The target was the bacterial Integron Cassette Protein Hfx-Cass5 domain-containing protein, possibly a single domain of it: MENDNIAIIGIDESKRLYVTPMREEFPYIYRAAMQVNWDDNGKCLYSPVPSEWTYLQWFQQIIAAANSEYGVSLAISHGTQWESIDNDLKHQILTAMGYKT

The starting design was an 80-residue minibinder: MSKEEIIKKWEDEFHKKDKEIIEDFKKDFKKAVKKLAKELGVKDVETFQYQLWNIVNIPINAAFAPEFEKQKKELLKKLQ

Predicted structure:
């Protein structure tokens, strides 16, 4: 099991959730993840625009896909930047990852 | 073009074609799952879709590595 920190968690102009890893790249995530993709220019994993699932559910899917397909545990750290993420969503994500908010 | 650059270009094209094939299949898969979910009365279509995808992708992924290695071996033979 390889560990990596998350550099950025954000919502882009198209309203997709994205997660930028500190070190790892996931170009072949499409082989196992249905709607989680890798943007090689932006160096991030991203979701579709949420419809039935919430942003929290898509965040959890991104983390699960990285772990299951690449054996990488993506972790939130004190250095993680939050871009266009409101406080309610940030608290949901931190709580889901087992961090005290 | 160096031997290494030829190999890298082939690898990039192989993965590009692989992604196109899988993404095209995903479009058809998504449509079929949505229809099936409606017929079965499934409420959480996205969870249902992921459960089915986790099964269907196993044989697809198992076929990838042998084909990649076969084509790479053939390319290296041509570059001798």
């Amino acid at each position: 099991m390889e560990n990596d920190n998350i550099a950025i968690i954000g919502i882009d102009e198209s309203k997709r959730l994205y997660v930028t890893p500190m070190r790892e790249e996931f170009p072949y995530i499409y082989r196992a993840a249905m709607q989680v993709n890798w943007d090689d220019n932006g160096k991030c994993l991203y979701s579709p625009v949420p419809s039935e699932w919430t942003y929290l559910q898509w965040f959890q899917q991104i983390i699960a896909a990285a772990n299951s397909e690449y054996g990488v545990s993506l972790a939130i750290s004190h250095g993680t930047q939050w871009e266009s993420i409101d406080n309610d969503l940030k608290h949901q994500i931190l709580t889901a990852m087992g961090y005290k908010t | 073009m160096s031997k290494e650059e030829i190999i890298k270009k082939w690898e990039d094209e192989f993965h590009k074609k692989d992604k196109e094939i899988i993404e095209d299949f995903k479009k058809d898969f998504k449509k079929a799952v949505k229809k099936l979910a409606k017929e079965l009365g499934v409420k959480d279509v996205e969870t249902f879709q992921y459960q089915l995808w986790n099964i269907v992708n196993i044989p697809i992924n198992a076929a990838f590595a042998p084909e990649f290695e076969k084509q790479k071996k053939e390319l290296l033979k041509k570059l001798q």

The site ran along target Tyr28 to Gln35, a stretch offering the ring of Tyr30, the charge of Arg31, the hydrophobic Met34 and several accessible backbone groups. Beside it lay target Glu52, Trp53, Trp58 and Gln61. The binder's first helix followed the target's Tyr28, Tyr30 and Met34, while its second spanned both patches. All structures and effects here were computed, with a predicted interface rather than an experiment deciding each outcome.

## Variant 1: positions 19 and 46

The first variant modeled was p.Lys19His with p.Glu46Gln, and it appeared to enhance binding. Binder residue 19, in the first helix, lay against target Tyr30 before and after. In the second helix, Glu46 had sat close to target Glu52, like charge against like. Gln46 removed that repulsion, kept the backbone hydrogen bond to Glu52, traded a bond with target Ser51 for one with Gln35, and reached Trp58. That looked the likelier source of the gain, though this pair could not isolate it. Both changes entered the parent sequence, the best design so far.

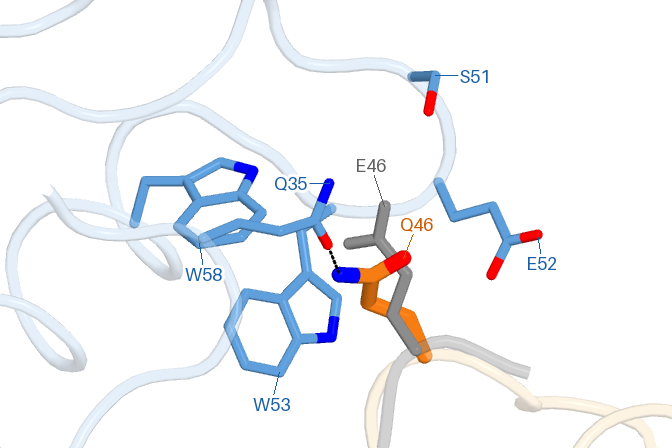
The p.Glu46Gln change, with the old side chain in gray, the new in orange, and target Gln35, Ser51, Glu52, Trp53 and Trp58 in blue. These views use one predicted model apiece and draw its polar contacts as dashes; the text goes by what most predictions agree on, which may be fewer bonds.

## Variant 2: positions 53 and 64

As a variant of the parent sequence, p.Trp53Leu with p.Phe64Tyr was predicted to be a far weaker binder. On the binder's second helix, Trp53 had covered target Ala33 and Met34 and hydrogen-bonded to the Arg31 backbone, while Phe64 had rested on that arginine. Leucine lacks the indole's breadth and hydrogen-bond donor, a plausible cost, but the variant could not be placed reliably and neither change could be singled out.

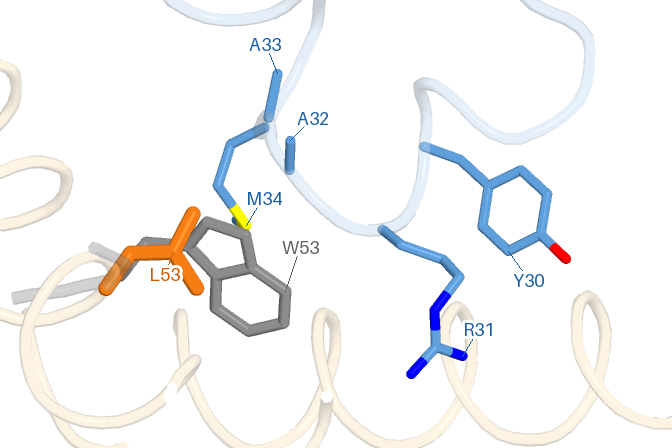
The p.Trp53Leu change, shown with target Tyr30 through Met34.

## Variant 3: positions 19 and 61

Per the model, p.His19Trp with p.Asn61Gln probably lowered affinity. Binder Trp19 stayed on target Tyr30 and added a backbone hydrogen bond to it. Binder Gln61, in the second helix, bonded to target Glu69 and the Arg31 backbone, and binder His15 also gained a bond to Arg31. These added contacts did not explain the decline, and the pair was dropped.

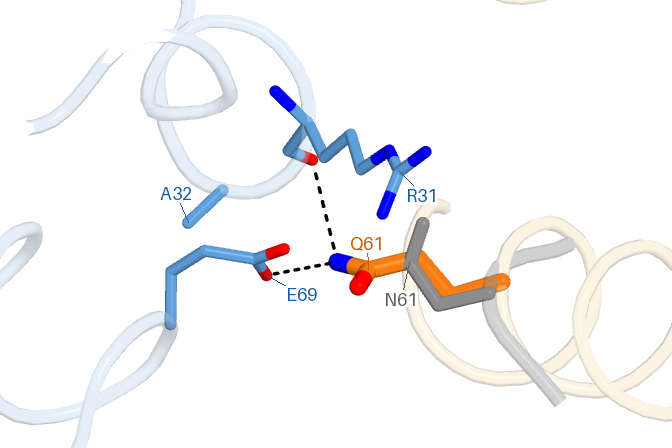
The p.Asn61Gln change beside target Arg31, Ala32 and Glu69.

## Variant 4: position 23

Modeled next was p.Glu23Ile, which appeared to leave binding essentially unaffected. Glu23, on the binder's first helix, had only grazed target Tyr30, and isoleucine found no lasting partner. The position seemed peripheral, and the parent sequence stood.

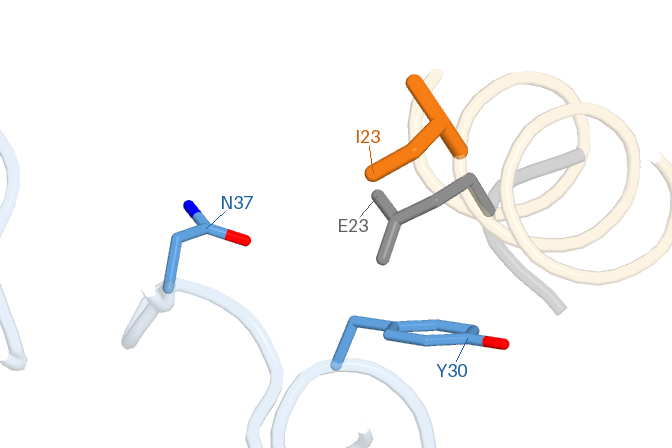
The p.Glu23Ile change, shown with target Tyr30 and Asn37.

## Variant 5: positions 26 and 61

The variant carrying p.Lys26Arg and p.Asn61Asp was a weaker predicted binder than the parent sequence. From the first helix, binder Lys26 had hydrogen-bonded to the backbone of target Tyr30, Ala33 and Met34. Arginine bonded to the backbone of Tyr30 and Arg31 instead, while binder Asp61 formed a salt bridge with Arg31. Disturbing the lysine's network may have outweighed the new charge pair, although either change could have contributed.

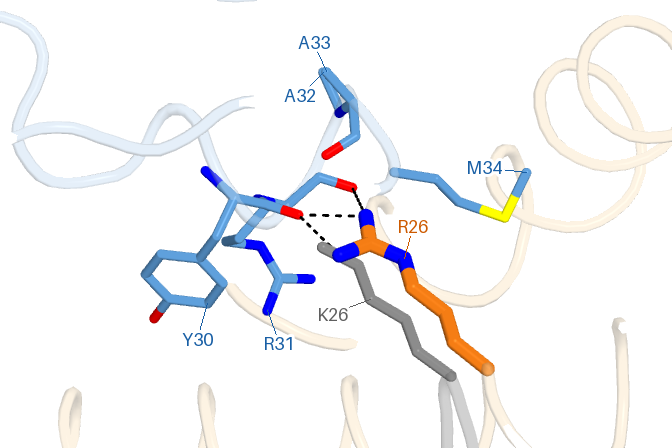
The p.Lys26Arg change beside target Tyr30 through Met34.

## Variant 6: position 19

According to the model, p.His19Ile probably reduced affinity. Isoleucine still lay on target Tyr30. Binder Trp53 lost its bond to the target Arg31 backbone, but that had happened without penalty in variant 4, so the contacts gave no clear cause. Perhaps a beta-branched side chain suited this helical position poorly.

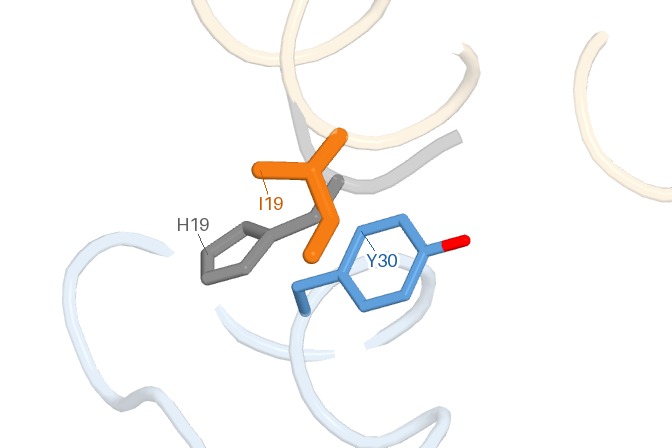
The p.His19Ile change at target Tyr30, with the old binder superimposed on the new pose.

## Variant 7: positions 49 and 61

Here p.Gln49Phe and p.Asn61Asp were modeled together, and they appeared to impair binding severely. On the second helix, Phe49 kept the glutamine's contact with target Met34, and Asp61 again paired with target Arg31. Elsewhere, binder Lys30 left Met34 and binder Trp53 lost its bond to the target backbone. The rigid ring may have crowded the residues around Met34, but Asp61 had appeared in variant 5 too and could not be cleared.

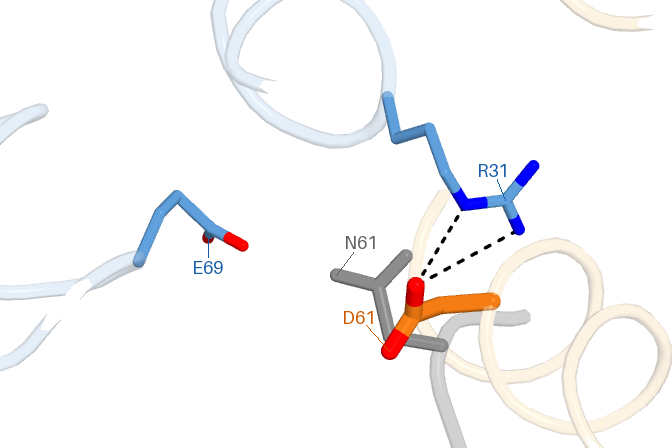
The p.Asn61Asp change beside target Arg31 and Glu69.

## Variant 8: position 15

With p.His15Lys, the binder was predicted to be about as effective as the parent sequence. This first-helix residue gave up a hydrogen bond to target Tyr28 but stretched across Pro27, Tyr28 and Tyr30. Broader packing may have offset the lost bond. Histidine was retained.

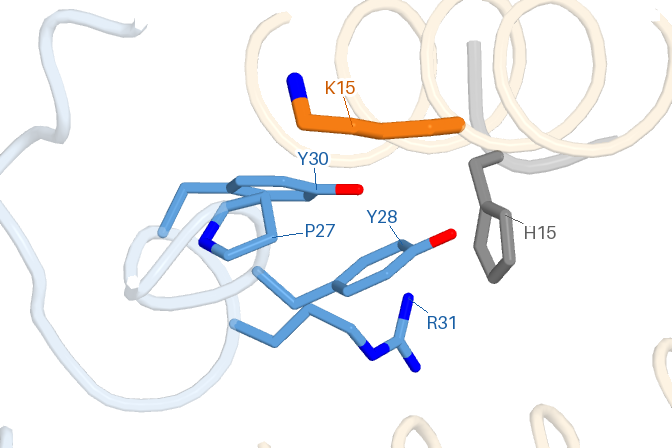
The p.His15Lys change among target Pro27, Tyr28, Tyr30 and Arg31.

## Variant 9: position 18

Per the model, p.Asp18Glu probably boosted affinity. On the first helix, Asp18 had made a hydrogen bond to target Tyr30 and a salt bridge to Arg31, and glutamate kept only the bridge. With no new contact to account for the gain, one possibility was that the extra methylene let the charges meet with less strain. Glu18 joined the parent sequence.

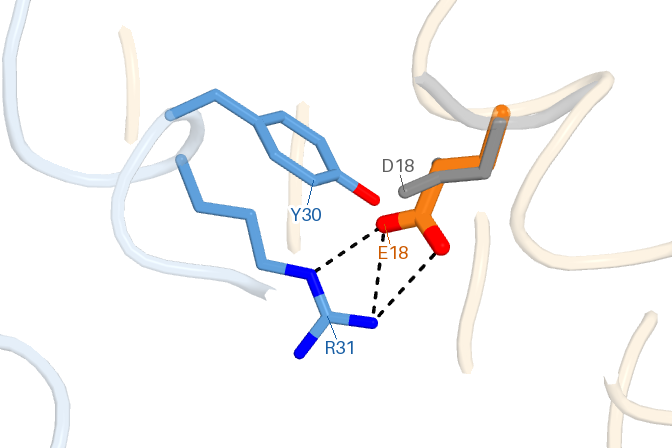
The p.Asp18Glu change beside target Tyr30 and Arg31.

## Variant 10: position 26

Modeled on its own, p.Lys26Arg appeared to impair binding greatly. Arginine remained against target Met34 and bonded to the Tyr30 backbone, but the bonds to the Ala33 and Met34 backbone were gone. Binder Gln46 also lost its hydrogen bonds to target Gln35 and Glu52. The flat guanidinium apparently could not replace a compact ammonium group among those carbonyls.

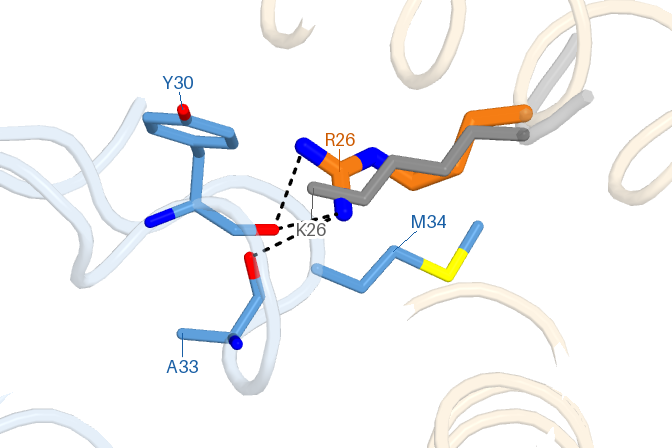
The p.Lys26Arg change beside target Tyr30, Ala33 and Met34.

## Variant 11: position 50

As a variant of the parent sequence, p.Tyr50Gln was a stronger predicted binder. The second-helix tyrosine had touched target Ala33, Met34, Trp53, Trp58 and Gln61 and bonded to the Gln35 backbone. Glutamine packed less widely, against target Trp53 and Gln61, but hydrogen-bonded to Gln61 and the backbone of Ala32 and Met34. Satisfying those polar groups seemed worth more than aromatic bulk, and the change was carried forward.

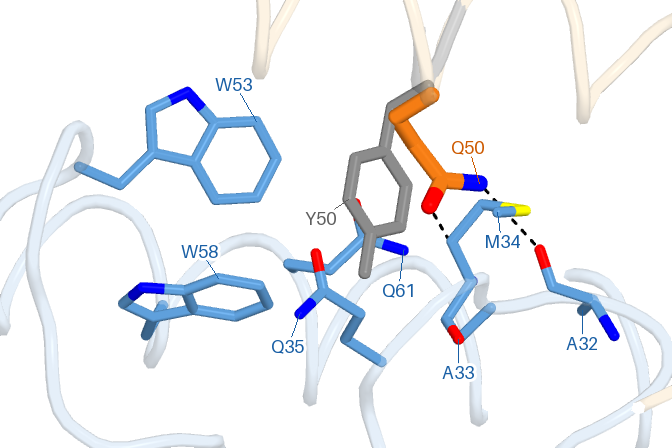
The p.Tyr50Gln change among target Ala32 through Gln35, Trp53, Trp58 and Gln61.

## Variant 12: positions 22 and 46

The model indicated that p.Ile22Arg with p.Gln46Glu probably lowered affinity sharply. Arg22, on the binder's first helix, still met target Tyr30 but brought a positive charge near Arg31. Binder Glu46 restored the acid next to target Glu52 and lost both the backbone bond to it and the contact with Trp58. Repulsion at both places was a reasonable explanation, with the share of each unknown.

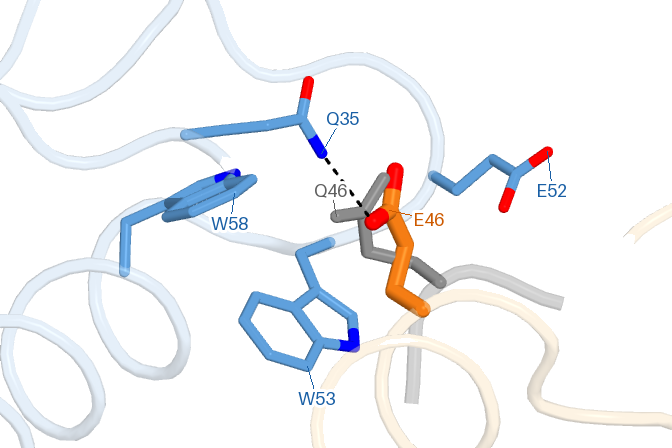
The p.Gln46Glu change beside target Gln35, Glu52, Trp53 and Trp58.

## Variant 13: positions 22 and 49

When p.Ile22Ala and p.Gln49Ser were modeled together, they appeared to weaken binding. Binder Ala22 still reached target Tyr30, though with less surface to offer, and binder Ser49 scarcely met target Met34. Shortening either side chain, or both, may have loosened the packing.

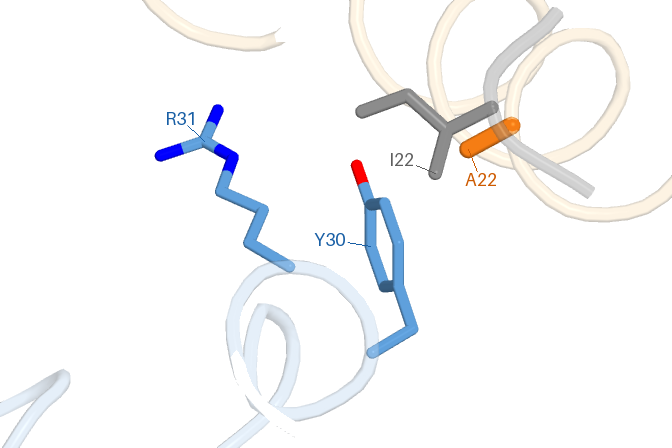
The p.Ile22Ala change beside target Tyr30 and Arg31.

## Variant 14: position 19

The reversion p.His19Lys was predicted to bind about as well as the parent sequence, which kept its histidine. Both side chains lay against target Tyr30. Although the background had changed, this suggested that Gln46 had supplied the gain in variant 1.

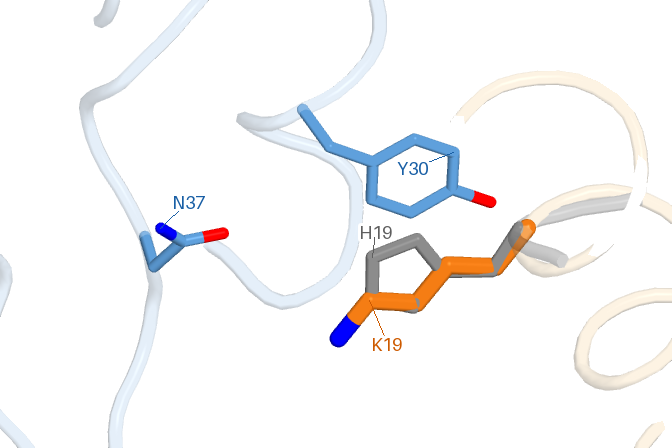
The p.His19Lys change, shown with target Tyr30 and Asn37.

## Variant 15: position 19

Per the model, p.His19Phe probably did little to alter affinity. Phenylalanine rested on target Tyr30 as histidine had, so a more hydrophobic ring seemed to add nothing, and the change was not kept.

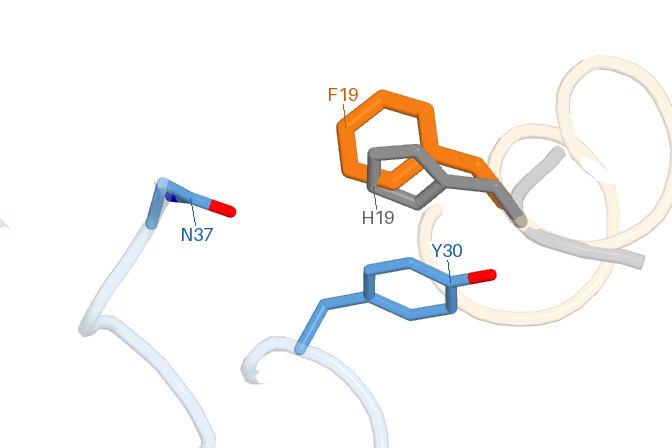
The p.His19Phe change, shown with target Tyr30 and Asn37.

## Variant 16: position 30

The charge reversal p.Lys30Glu, when modeled, appeared to leave binding much the same. The first-helix lysine had leaned on target Met34 and Gln35, whereas glutamate made no persistent contact. That packing seemed dispensable, though the parent sequence retained it.

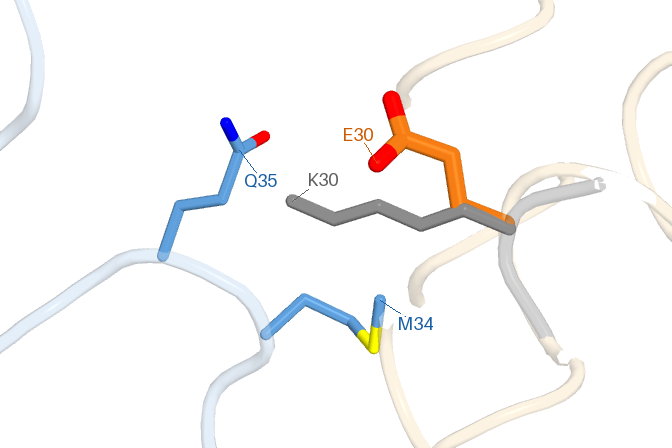
The p.Lys30Glu change, shown with target Met34 and Gln35.

## Variant 17: position 57

Relative to the parent sequence, p.Asn57Trp was a weaker predicted binder. The second-helix asparagine had brushed target Arg31 and Ala32, and tryptophan made similarly faint contact with Arg31 and Glu69. Meanwhile, binder Lys26 lost its bond to the target Met34 backbone, and binder Asn61 no longer lay against Arg31. The indole may have disturbed the fit without adding useful packing.

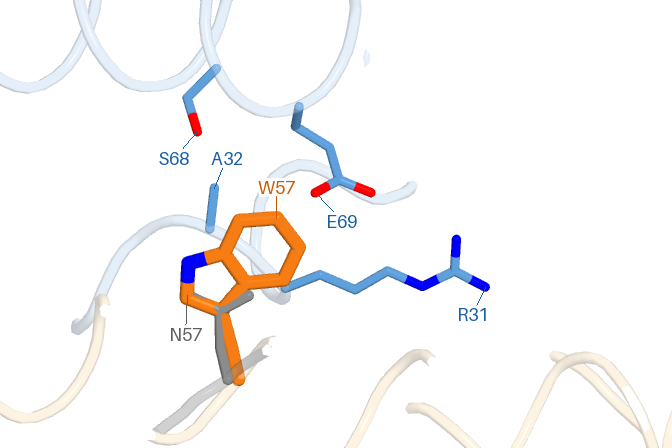
The p.Asn57Trp change among target Arg31, Ala32, Ser68 and Glu69.

## Variant 18: position 26

By the model's account, p.Lys26Met probably caused a large drop in affinity. Methionine, similar in size to lysine, preserved the packing on target Met34 but made none of the bonds to the target backbone. Together with the arginine result, this pointed to the ammonium group as the part that mattered.

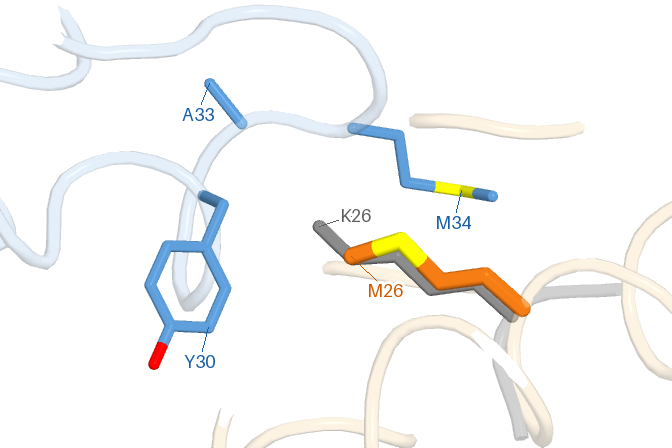
The p.Lys26Met change beside target Tyr30, Ala33 and Met34.

## The resulting design

The best design overall was variant 11, combining p.Asp18Glu, p.Lys19His, p.Glu46Gln and p.Tyr50Gln. It was predicted to bind far better than the start, with a confidently modeled interface.

Its sequence was: MSKEEIIKKWEDEFHKKEHEIIEDFKKDFKKAVKKLAKELGVKDVQTFQQQLWNIVNIPINAAFAPEFEKQKKELLKKLQ

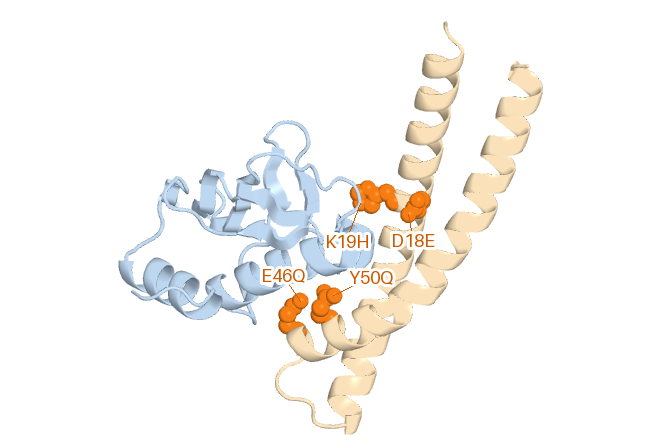
The whole final complex, with the target in pale blue, the binder in pale orange, and side chains that differ from the start as orange spheres.

## What the predictions favored

The predictions favored a binder that hydrogen-bonded to the target backbone from Tyr30 to Met34. Binder Lys26 was the clearest case, since neither arginine nor methionine could replace it, and glutamine served better than tyrosine at position 50. Charge also seemed to matter, with neutral Gln46 preferred beside target Glu52, and glutamate over aspartate at binder position 18, facing target Arg31.

Around these polar contacts, the best design kept Ile22 on target Tyr30, Gln49 and its own Trp53 on target Met34, and Asn61 on target Arg31. Replacing them lowered predicted binding, but they were only changed in pairs, so their individual importance remained uncertain. Binder positions 15, 23 and 30 tolerated the changes tried, and position 19 accepted histidine, lysine or phenylalanine.

The predictions argued against isoleucine at binder position 19, a bulky ring at 57, shortening 22 and 49 together, and like charges near target Arg31 and Glu52. Among single changes, the costliest were those that disturbed the bonds from binder Lys26 to the target backbone.